The target is FabG from Tissierellia, a 3-oxoacyl-ACP reductase of bacterial fatty acid synthesis. Its binding site spans several loops and helices, where hydrophobic and aromatic side chains lie among acidic ones.

Target sequence: MKRDTVLITGSSRGIGSAIAKTLAKENYNIVINYKEHEIEAKKVFEEIKTYNPNVLMIRADIRKTIEVETMFNEIEKAFGNVDILINNAGIASVRFFQDITEEEWEDIFNVNVHGAYRCIKRAIPSMINNKYGKIIGISSIWGVTGGSLEAHYSATKGAIISMNKALAKELGYSGITVNTVAPGGVDTDMLKDIPKESIDEYCSEFPLQRLAKPEEIANVVKFLISKEASYITGHVLNVNGGAFI

Starting minibinder, 74 residues: MTAKEIVRRLKRKGKDSLSGLNFDEIEEIADNYGDSPEEIAKLFLALLKYMKQYGFTAHAFLKIMDKVLDPSDN

In silico complex, binder last:
């Protein structure tokens, strides 16, 4: 039985690493992608190797078409075609709108939107030929409703949602599903130095009164790429503890 | 990290990206707090309350303050 190959962009830490670790427990080939966080990517790779030998880690900057092409060529040599693409890589910043420079605007789009576009464009010819594939975009609650002082980030995450809805309609005829997960607040290592009282104030805004664990996002991705989700396409699944209904 | 250092970093990181804030008022807020962990926690809540008046969400505030607390910033 052939094993599906999963590429998770930006999977050295946070949600991406949780997705890689969770899916690696299933019968998949796992490709870890990173740009800068090699030490963290290596830790994820070594952890996965203890229970899944079919894992690869590849440095590629998705801003750059050549690096995306090289990454896919390397995957194809090791595992064959990418069957499942998880577009998770992204950057964020906080700015008043008038303080967003044109360079920053273009860069956040180049990573969050154009990077996903490059990976999708490279992945779909084989998926179309095989009449099989699964694409997941990791958006955000801000892609659904917008975040004050995060208009550039919000725009990119909204673009992911709309692009994936269009692709779901187009690629469904080829047996490909395309879905989006929109997380809210997620507990990552980045919050460790913040006073607990500030975390509590933030979480008081959610019905579930806590941050999500990265694994709780990863389990949703696992479901959406499973056979049990075979009739779900074009969907935006909110995973936000009730912060937005 | 001290209250003064927190505000100094916030001002340095925010003067071009958060130009809508009044950093003189932020410094005045910080003057009311000492440097103990308990006082720093109170400072964070006071800054959050202040910055919400300028449209910050708690999420945006936490993202900024995470960068302010980053030990790699000299």
């Amino acid at each position: 039985m052939k094993r599906d190959t999963v590429l998770i962009t930006g999977s050295s830490r946070g949600i991406g690493s949780a997705i890689a670790k969770t899916l690696a427990k299933e019968n998949y080939n796992i490709v870890i992608n990173y740009k800068e966080h090699e030490i963290e990517a290596k830790k994820v790779f070594e952890e996965i190797k203890t229970y899944n030998p079919n894992v690869l880690m590849i440095r590629a900057d998705i801003r750059k078409t050549i690096e995306v092409e090289t990454m896919f060529n390397e995957i194809e040599k090791a595992f064959g075609n990418v069957d499942i693409l998880i577009n998770n890589a992204g950057i964020a910043s906080v700015r008043f709108f008038q303080d967003i420079t044109e360079e920053e605007w273009e860069d956040i789009f180049n990573v969050n939107v154009h990077g996903a576009y490059r990976c999708i464009k490279r992945a779909i010819p084989s998926m179309i030929n095989n009449k099989y594939g699964k694409i997941i975009g990791i958006s955000s609650i801000w892609g659904v409703t917008g975040g004050s002082l995060e208009a550039h980030y919000s725009a990119t995450k909204g673009a992911i949602i709309s692009m994936n809805k269009a692709l779901a309609k187009e690629l469904g005829y080829s047996g490909i599903t395309v879905n989006t997960v929109a997380p809210g607040g997620v507990d990552t290592d980045m919050l460790k130095d913040i006073p607990k009282e500030s975390i509590d104030e933030y979480c008081s805004e959610f019905p579930l009164q806590r941050l999500a664990k990265p694994e709780e996002i990863a389990n949703v991705v696992k479901f959406l790429i499973s056979k049990e989700a075979s009739y779900i396409t074009g969907h935006v699944l909110n995973v936000n503890g009730g912060a937005f209904i | 990290m001290t209250a003064k250092e927190i505000v100094r970093r916030l001002k340095r990181k925010g003067k071009d990206s958060l130009s809508g804030l009044n950093f003189d008022e932020i410094e005045e807020i910080a003057d009311n707090y000492g440097d103990s962990p308990e006082e720093i926690a109170k400072l964070f809540l006071a800054l959050l309350k202040y910055m919400k008046q300028y449209g910050f969400t708690a999420h945006a505030f936490l993202k900024i303050m995470d960068k302010v607390l980053d030990p790699s910033d000299n």

The binder's loop around Ser19 meets target Phe96 and Asp99. Its third helix runs from target Pro195 to Glu205, and its fourth touches target Val94, Met190 and Tyr202. All structures and effects here come from a structural model, so they are plausible predictions that no experiment has checked.

What happens in the first trial, which pairs G20L in the binder's loop with A58T in its fourth helix?

Prediction: The pair is predicted to improve binding. Leu20 rests against target Phe96, which glycine hardly reaches. Thr58 keeps alanine's contact with target Tyr202 and adds a hydrogen bond to target Glu205. Either substitution could be responsible, and both are carried forward.

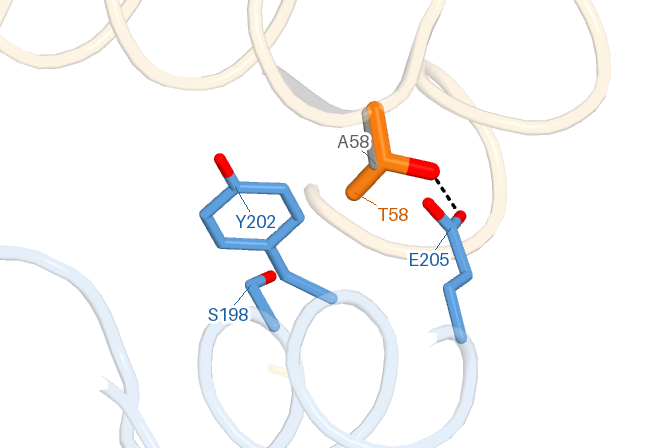
A58T, with the old side chain in gray, the new one in orange, and target Ser198, Tyr202 and Glu205 in blue. Only one of the repeated predictions is pictured each time, with dashes for its possible hydrogen bonds; the description keeps to bonds found in a majority of the models.

What does K63M do in the fourth helix?

Prediction: This variant is predicted to bind better. Lysine touches target Val94 and forms a salt bridge with Glu150, whereas methionine lies along target Ala92, Ser93 and Val94. Fitting an uncharged chain against this loop apparently outweighs losing both the bridge and binder His59's contacts with target Trp142. K63M is kept.

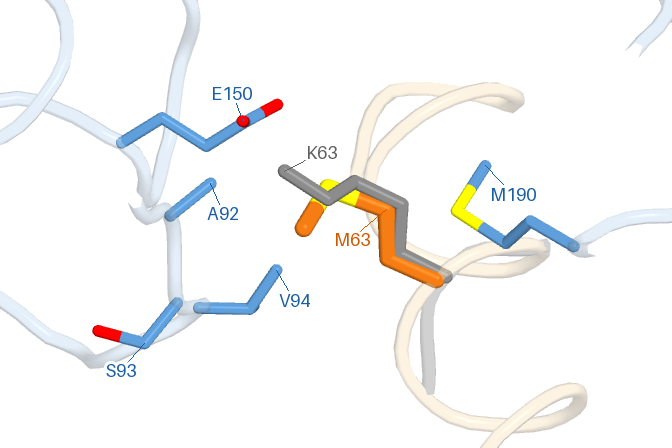
K63M beside target Ala92, Ser93, Val94 and Glu150.

How does the design fare with Y54L in the third helix and M65W in the fourth?

Prediction: It is predicted to bind worse than the best design so far. Leu54 still touches target Phe96, and Trp65 meets target Ile194, which methionine only grazes. Despite some new contacts elsewhere, target Phe96 loses its backbone hydrogen bond with binder Ser17 and its contact with binder Leu21, suggesting that the pair unsettles the loop. Neither is kept.

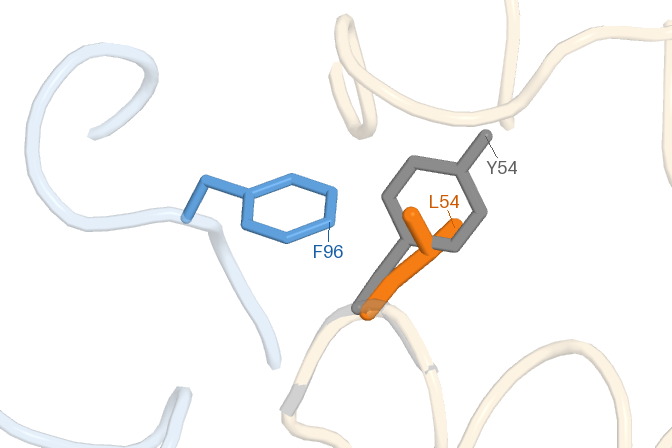
Y54L next to target Phe96.

What about F56H, in the loop joining those helices?

Prediction: The substitution is predicted to impair binding severely. Like phenylalanine, histidine sits against target Phe96 and Leu149. It adds a hydrogen bond to target Ser148, but binder Gly55 loses its own bond to that serine, and binder Leu18 and Tyr54 lose hydrophobic contacts. This patch probably prefers a nonpolar ring, and Phe56 stays.

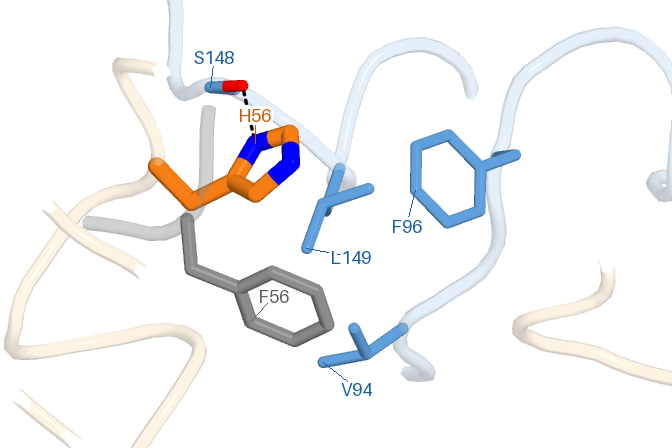
F56H among target Val94, Phe96, Ser148 and Leu149.

What follows from F61P in the fourth helix?

Prediction: The design is predicted to bind far worse. Phe61 only brushes target Ser198, yet with proline the binder can no longer be placed reliably on the target. Proline lacks the backbone hydrogen that a helix uses, so it likely distorts this one. Phe61 is retained.

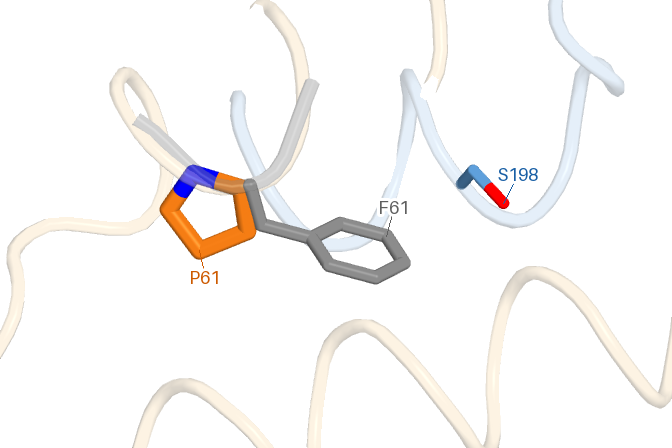
F61P near target Ser198.

How does the binder's loop respond to S17Y together with S19N?

Prediction: Together they are predicted to impair binding. Tyr17 preserves serine's contacts with target Arg95 and Phe96, while Asn19 keeps the hydrogen bonds to target Asp99 and also presses against it. These contacts do not explain the decline, though binder Leu18 parting from target Val94 may contribute. Both serines stay.

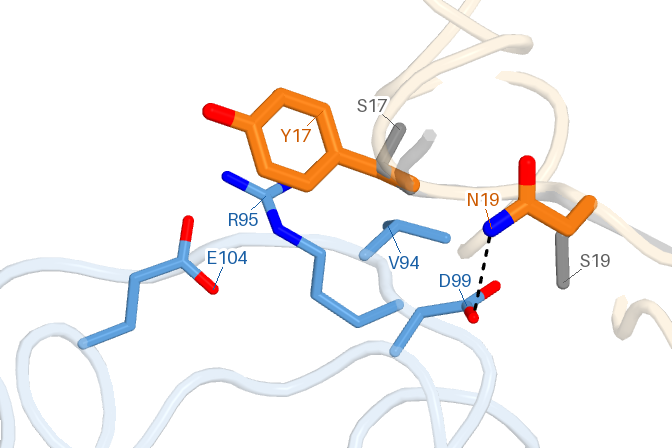
S17Y and S19N with target Val94, Arg95 and Asp99.

Does D66A, further along the fourth helix, make a difference?

Prediction: It is predicted to improve binding. Both side chains touch target Met190, but alanine probably suits this hydrophobic neighbor better than a carboxylate that prefers water. Binder His59 also regains contact with target Trp142, and binder Leu62 reaches target Ile194. D66A joins the best design so far.

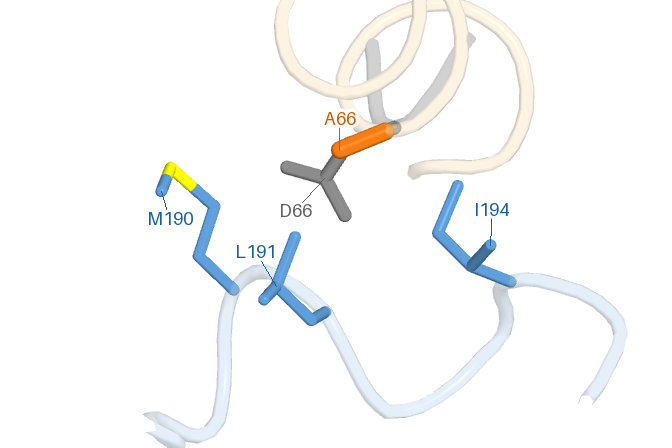
D66A facing target Met190, Leu191 and Ile194.

What if the loop takes L20Q?

Prediction: Binding is predicted to stay about the same. Glutamine leans on target Phe96 as leucine does, so this contact seems not to need a fully hydrophobic side chain. Leu20 remains.

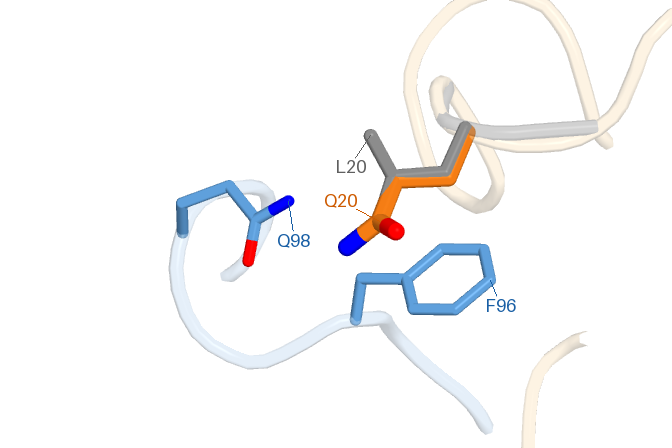
L20Q beside target Phe96 and Gln98.

And S19Y, one position earlier?

Prediction: This variant is predicted to bind worse. Tyrosine lies against target Asp99 and keeps the backbone hydrogen bond, but serine's side-chain bond disappears, as does binder Leu21's contact with target Phe96. The ring presumably carries its hydroxyl too far out to replace serine's. Ser19 stays.

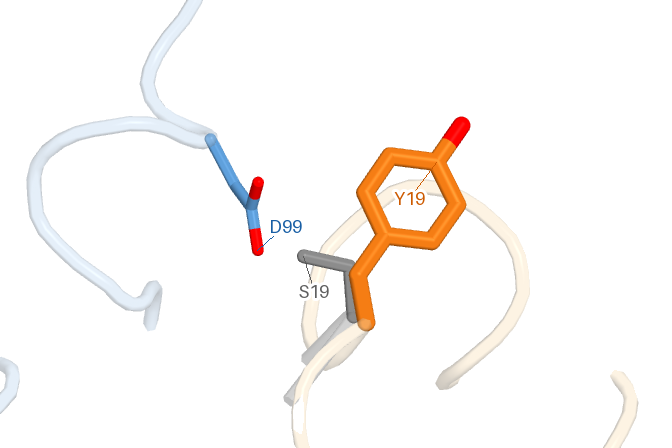
S19Y next to target Asp99.

What comes of H59Y in the fourth helix?

Prediction: It is predicted to leave binding essentially unchanged. Histidine hydrogen-bonds to target Trp142 and Glu150, while tyrosine keeps only the contact with target Tyr202. Those bonds may contribute little overall, perhaps because water can satisfy the same groups. His59 is retained.

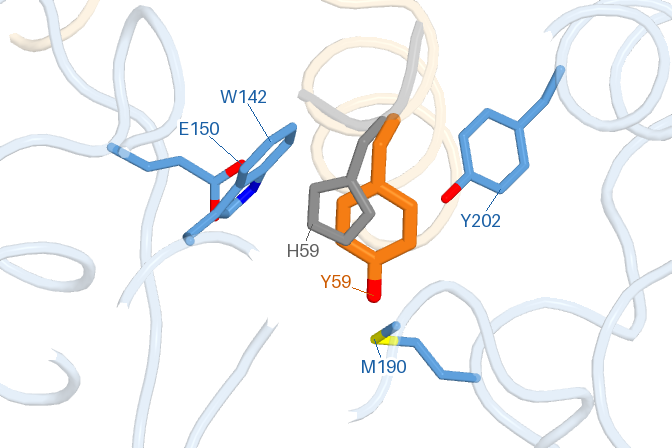
H59Y among target Trp142, Glu150, Met190 and Tyr202.

How does the neighboring substitution A60H turn out?

Prediction: The design is predicted to bind far worse. Alanine touches only target Val94. Histidine also reaches target Gly147, Ser148 and Glu150, forming hydrogen bonds with Glu150 and the Ser148 backbone. Crowding or burying these polar groups may cost more than the bonds return, and Ala60 stays.

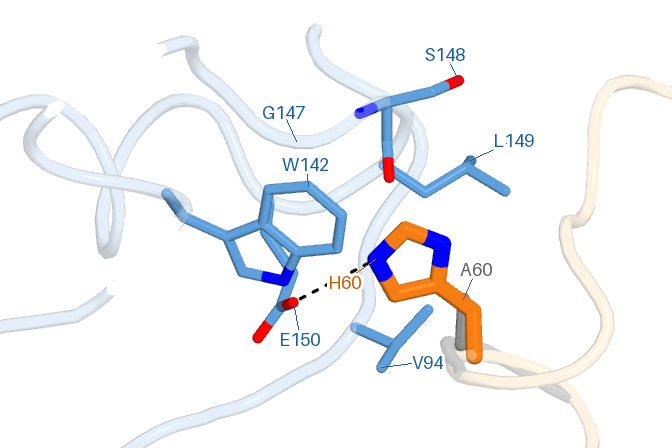
A60H with target Val94, Gly147, Ser148 and Glu150.

What happens when S19N in the loop accompanies H59W in the fourth helix?

Prediction: Little change in binding is predicted. Asn19 again keeps serine's bonds to target Asp99. Trp59 gives up histidine's hydrogen bonds but spreads over target Gly185, Met190 and Leu191 as well as Tyr202. This hints that S17Y accounts for the earlier loop pair's decline, though no trial isolates it. Neither substitution is adopted.

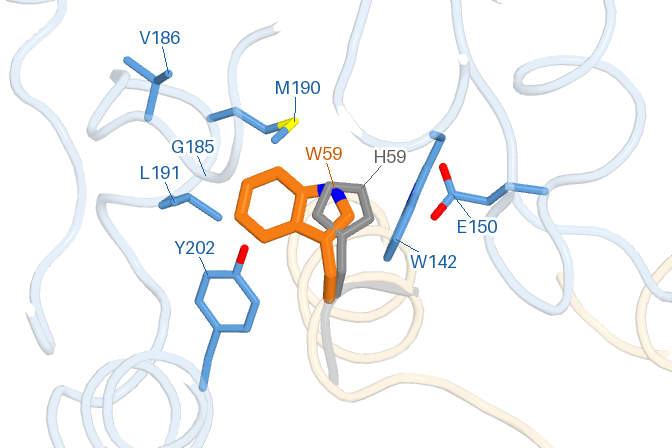
H59W among target Trp142, Gly185, Met190, Leu191 and Tyr202.

What is the effect of F44N in the third helix?

Prediction: The variant is predicted to bind about equally well. Asparagine touches target Pro195 as phenylalanine does, so the ring appears dispensable. Binder Asp70 also comes near the like-charged target Asp193, with no evident net penalty. Phe44 remains.

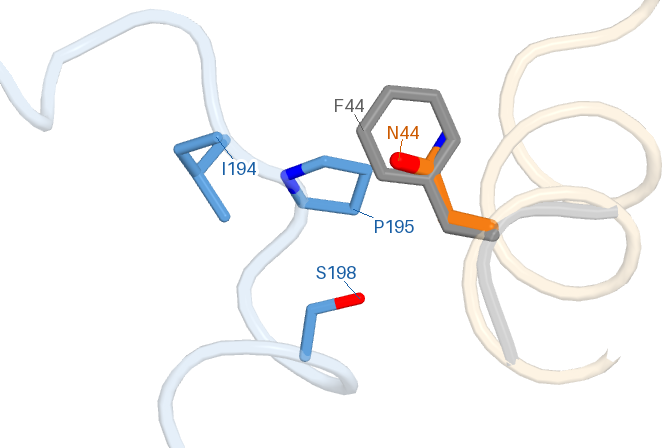
F44N beside target Ile194, Pro195 and Ser198.

Where does combining D16H in the loop with I64W in the fourth helix lead?

Prediction: Binding is predicted to hold roughly steady. Either residue at binder position 16 scarcely reaches target Asp99, and Trp64 takes over isoleucine's contact with target Val94. Binder Phe56 shifts from target Phe96 to Val94, binder Ser17 loses its backbone bond, and binder Met63 reaches target Leu191. Gains and losses may cancel, and the pair is set aside.

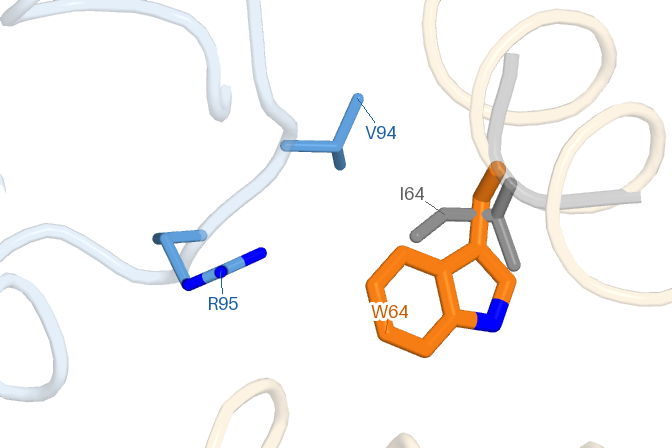
I64W next to target Val94 and Arg95.

What do A60Q and F61Y do together in the fourth helix?

Prediction: They are predicted to impair binding greatly. Gln60 extends beyond alanine's contact with target Val94 to bond with target Ser148 and Glu150. Tyr61 makes no lasting contact, where phenylalanine makes very little. The resemblance to A60H points to crowding at position 60, although F61Y may contribute. Neither is kept.

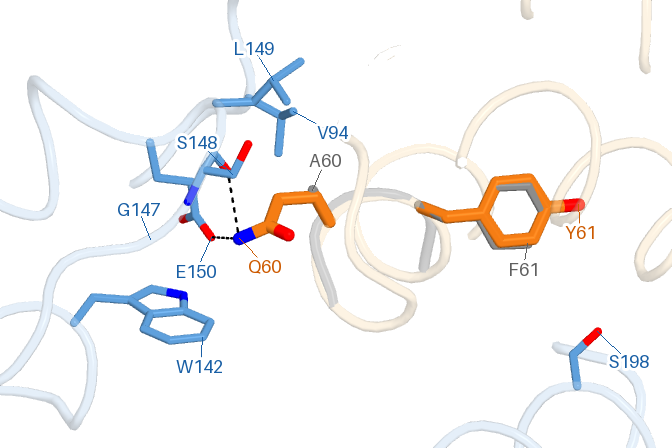
A60Q and F61Y with target Val94, Ser148, Glu150 and Ser198.

How does the loop take a negative charge, with L20E?

Prediction: The design is predicted to bind much as before. Glutamate keeps leucine's contact with target Phe96 and adds a hydrogen bond to target Gln98, perhaps offset by the cost of drawing a charge out of water. Leu20 stays.

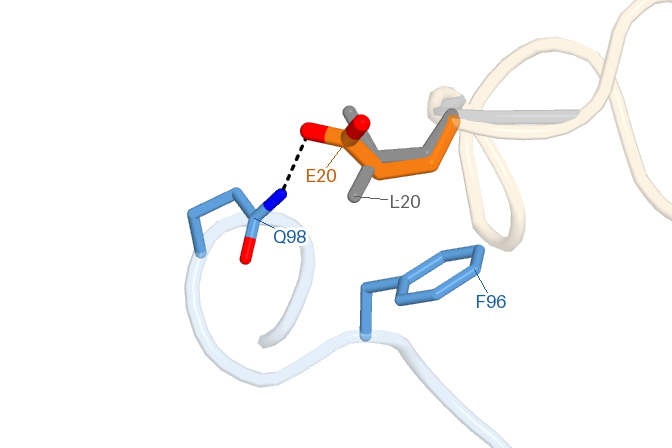
L20E beside target Phe96 and Gln98.

The best design overall carries G20L, A58T, K63M and D66A. It is predicted to bind far better than the start, and its interface is modelled with confidence.

Its sequence: MTAKEIVRRLKRKGKDSLSLLNFDEIEEIADNYGDSPEEIAKLFLALLKYMKQYGFTTHAFLMIMAKVLDPSDN

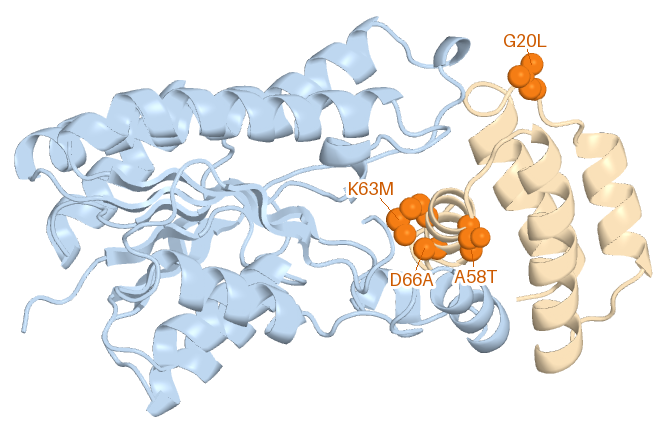
The whole final complex, with the target in pale blue, the binder in pale orange, and side chains that differ from the start as orange spheres.

What, then, does this target want? The predictions favor hydrophobic cover for target Val94, Phe96 and Leu149, supplied by binder Leu18, Leu21, Phe56 and Met63. They prefer methionine to lysine at binder position 63, and alanine to aspartate at 66, opposite target Met190. The favored polar contacts include a small hydrogen-bond donor at binder position 19 for target Asp99, and possibly Thr58 for target Glu205, though its benefit is seen only together with Leu20.

Binder position 20 accepts leucine, glutamine or glutamate, 44 accepts asparagine, and 59 tolerates other aromatic rings. The predictions argue against a polar ring at 56, a large polar side chain at 60, tyrosine at 19, and proline at 61 within the fourth helix. An extra hydrogen bond is not enough to improve predicted binding: the side chain also has to suit the space and chemistry around it.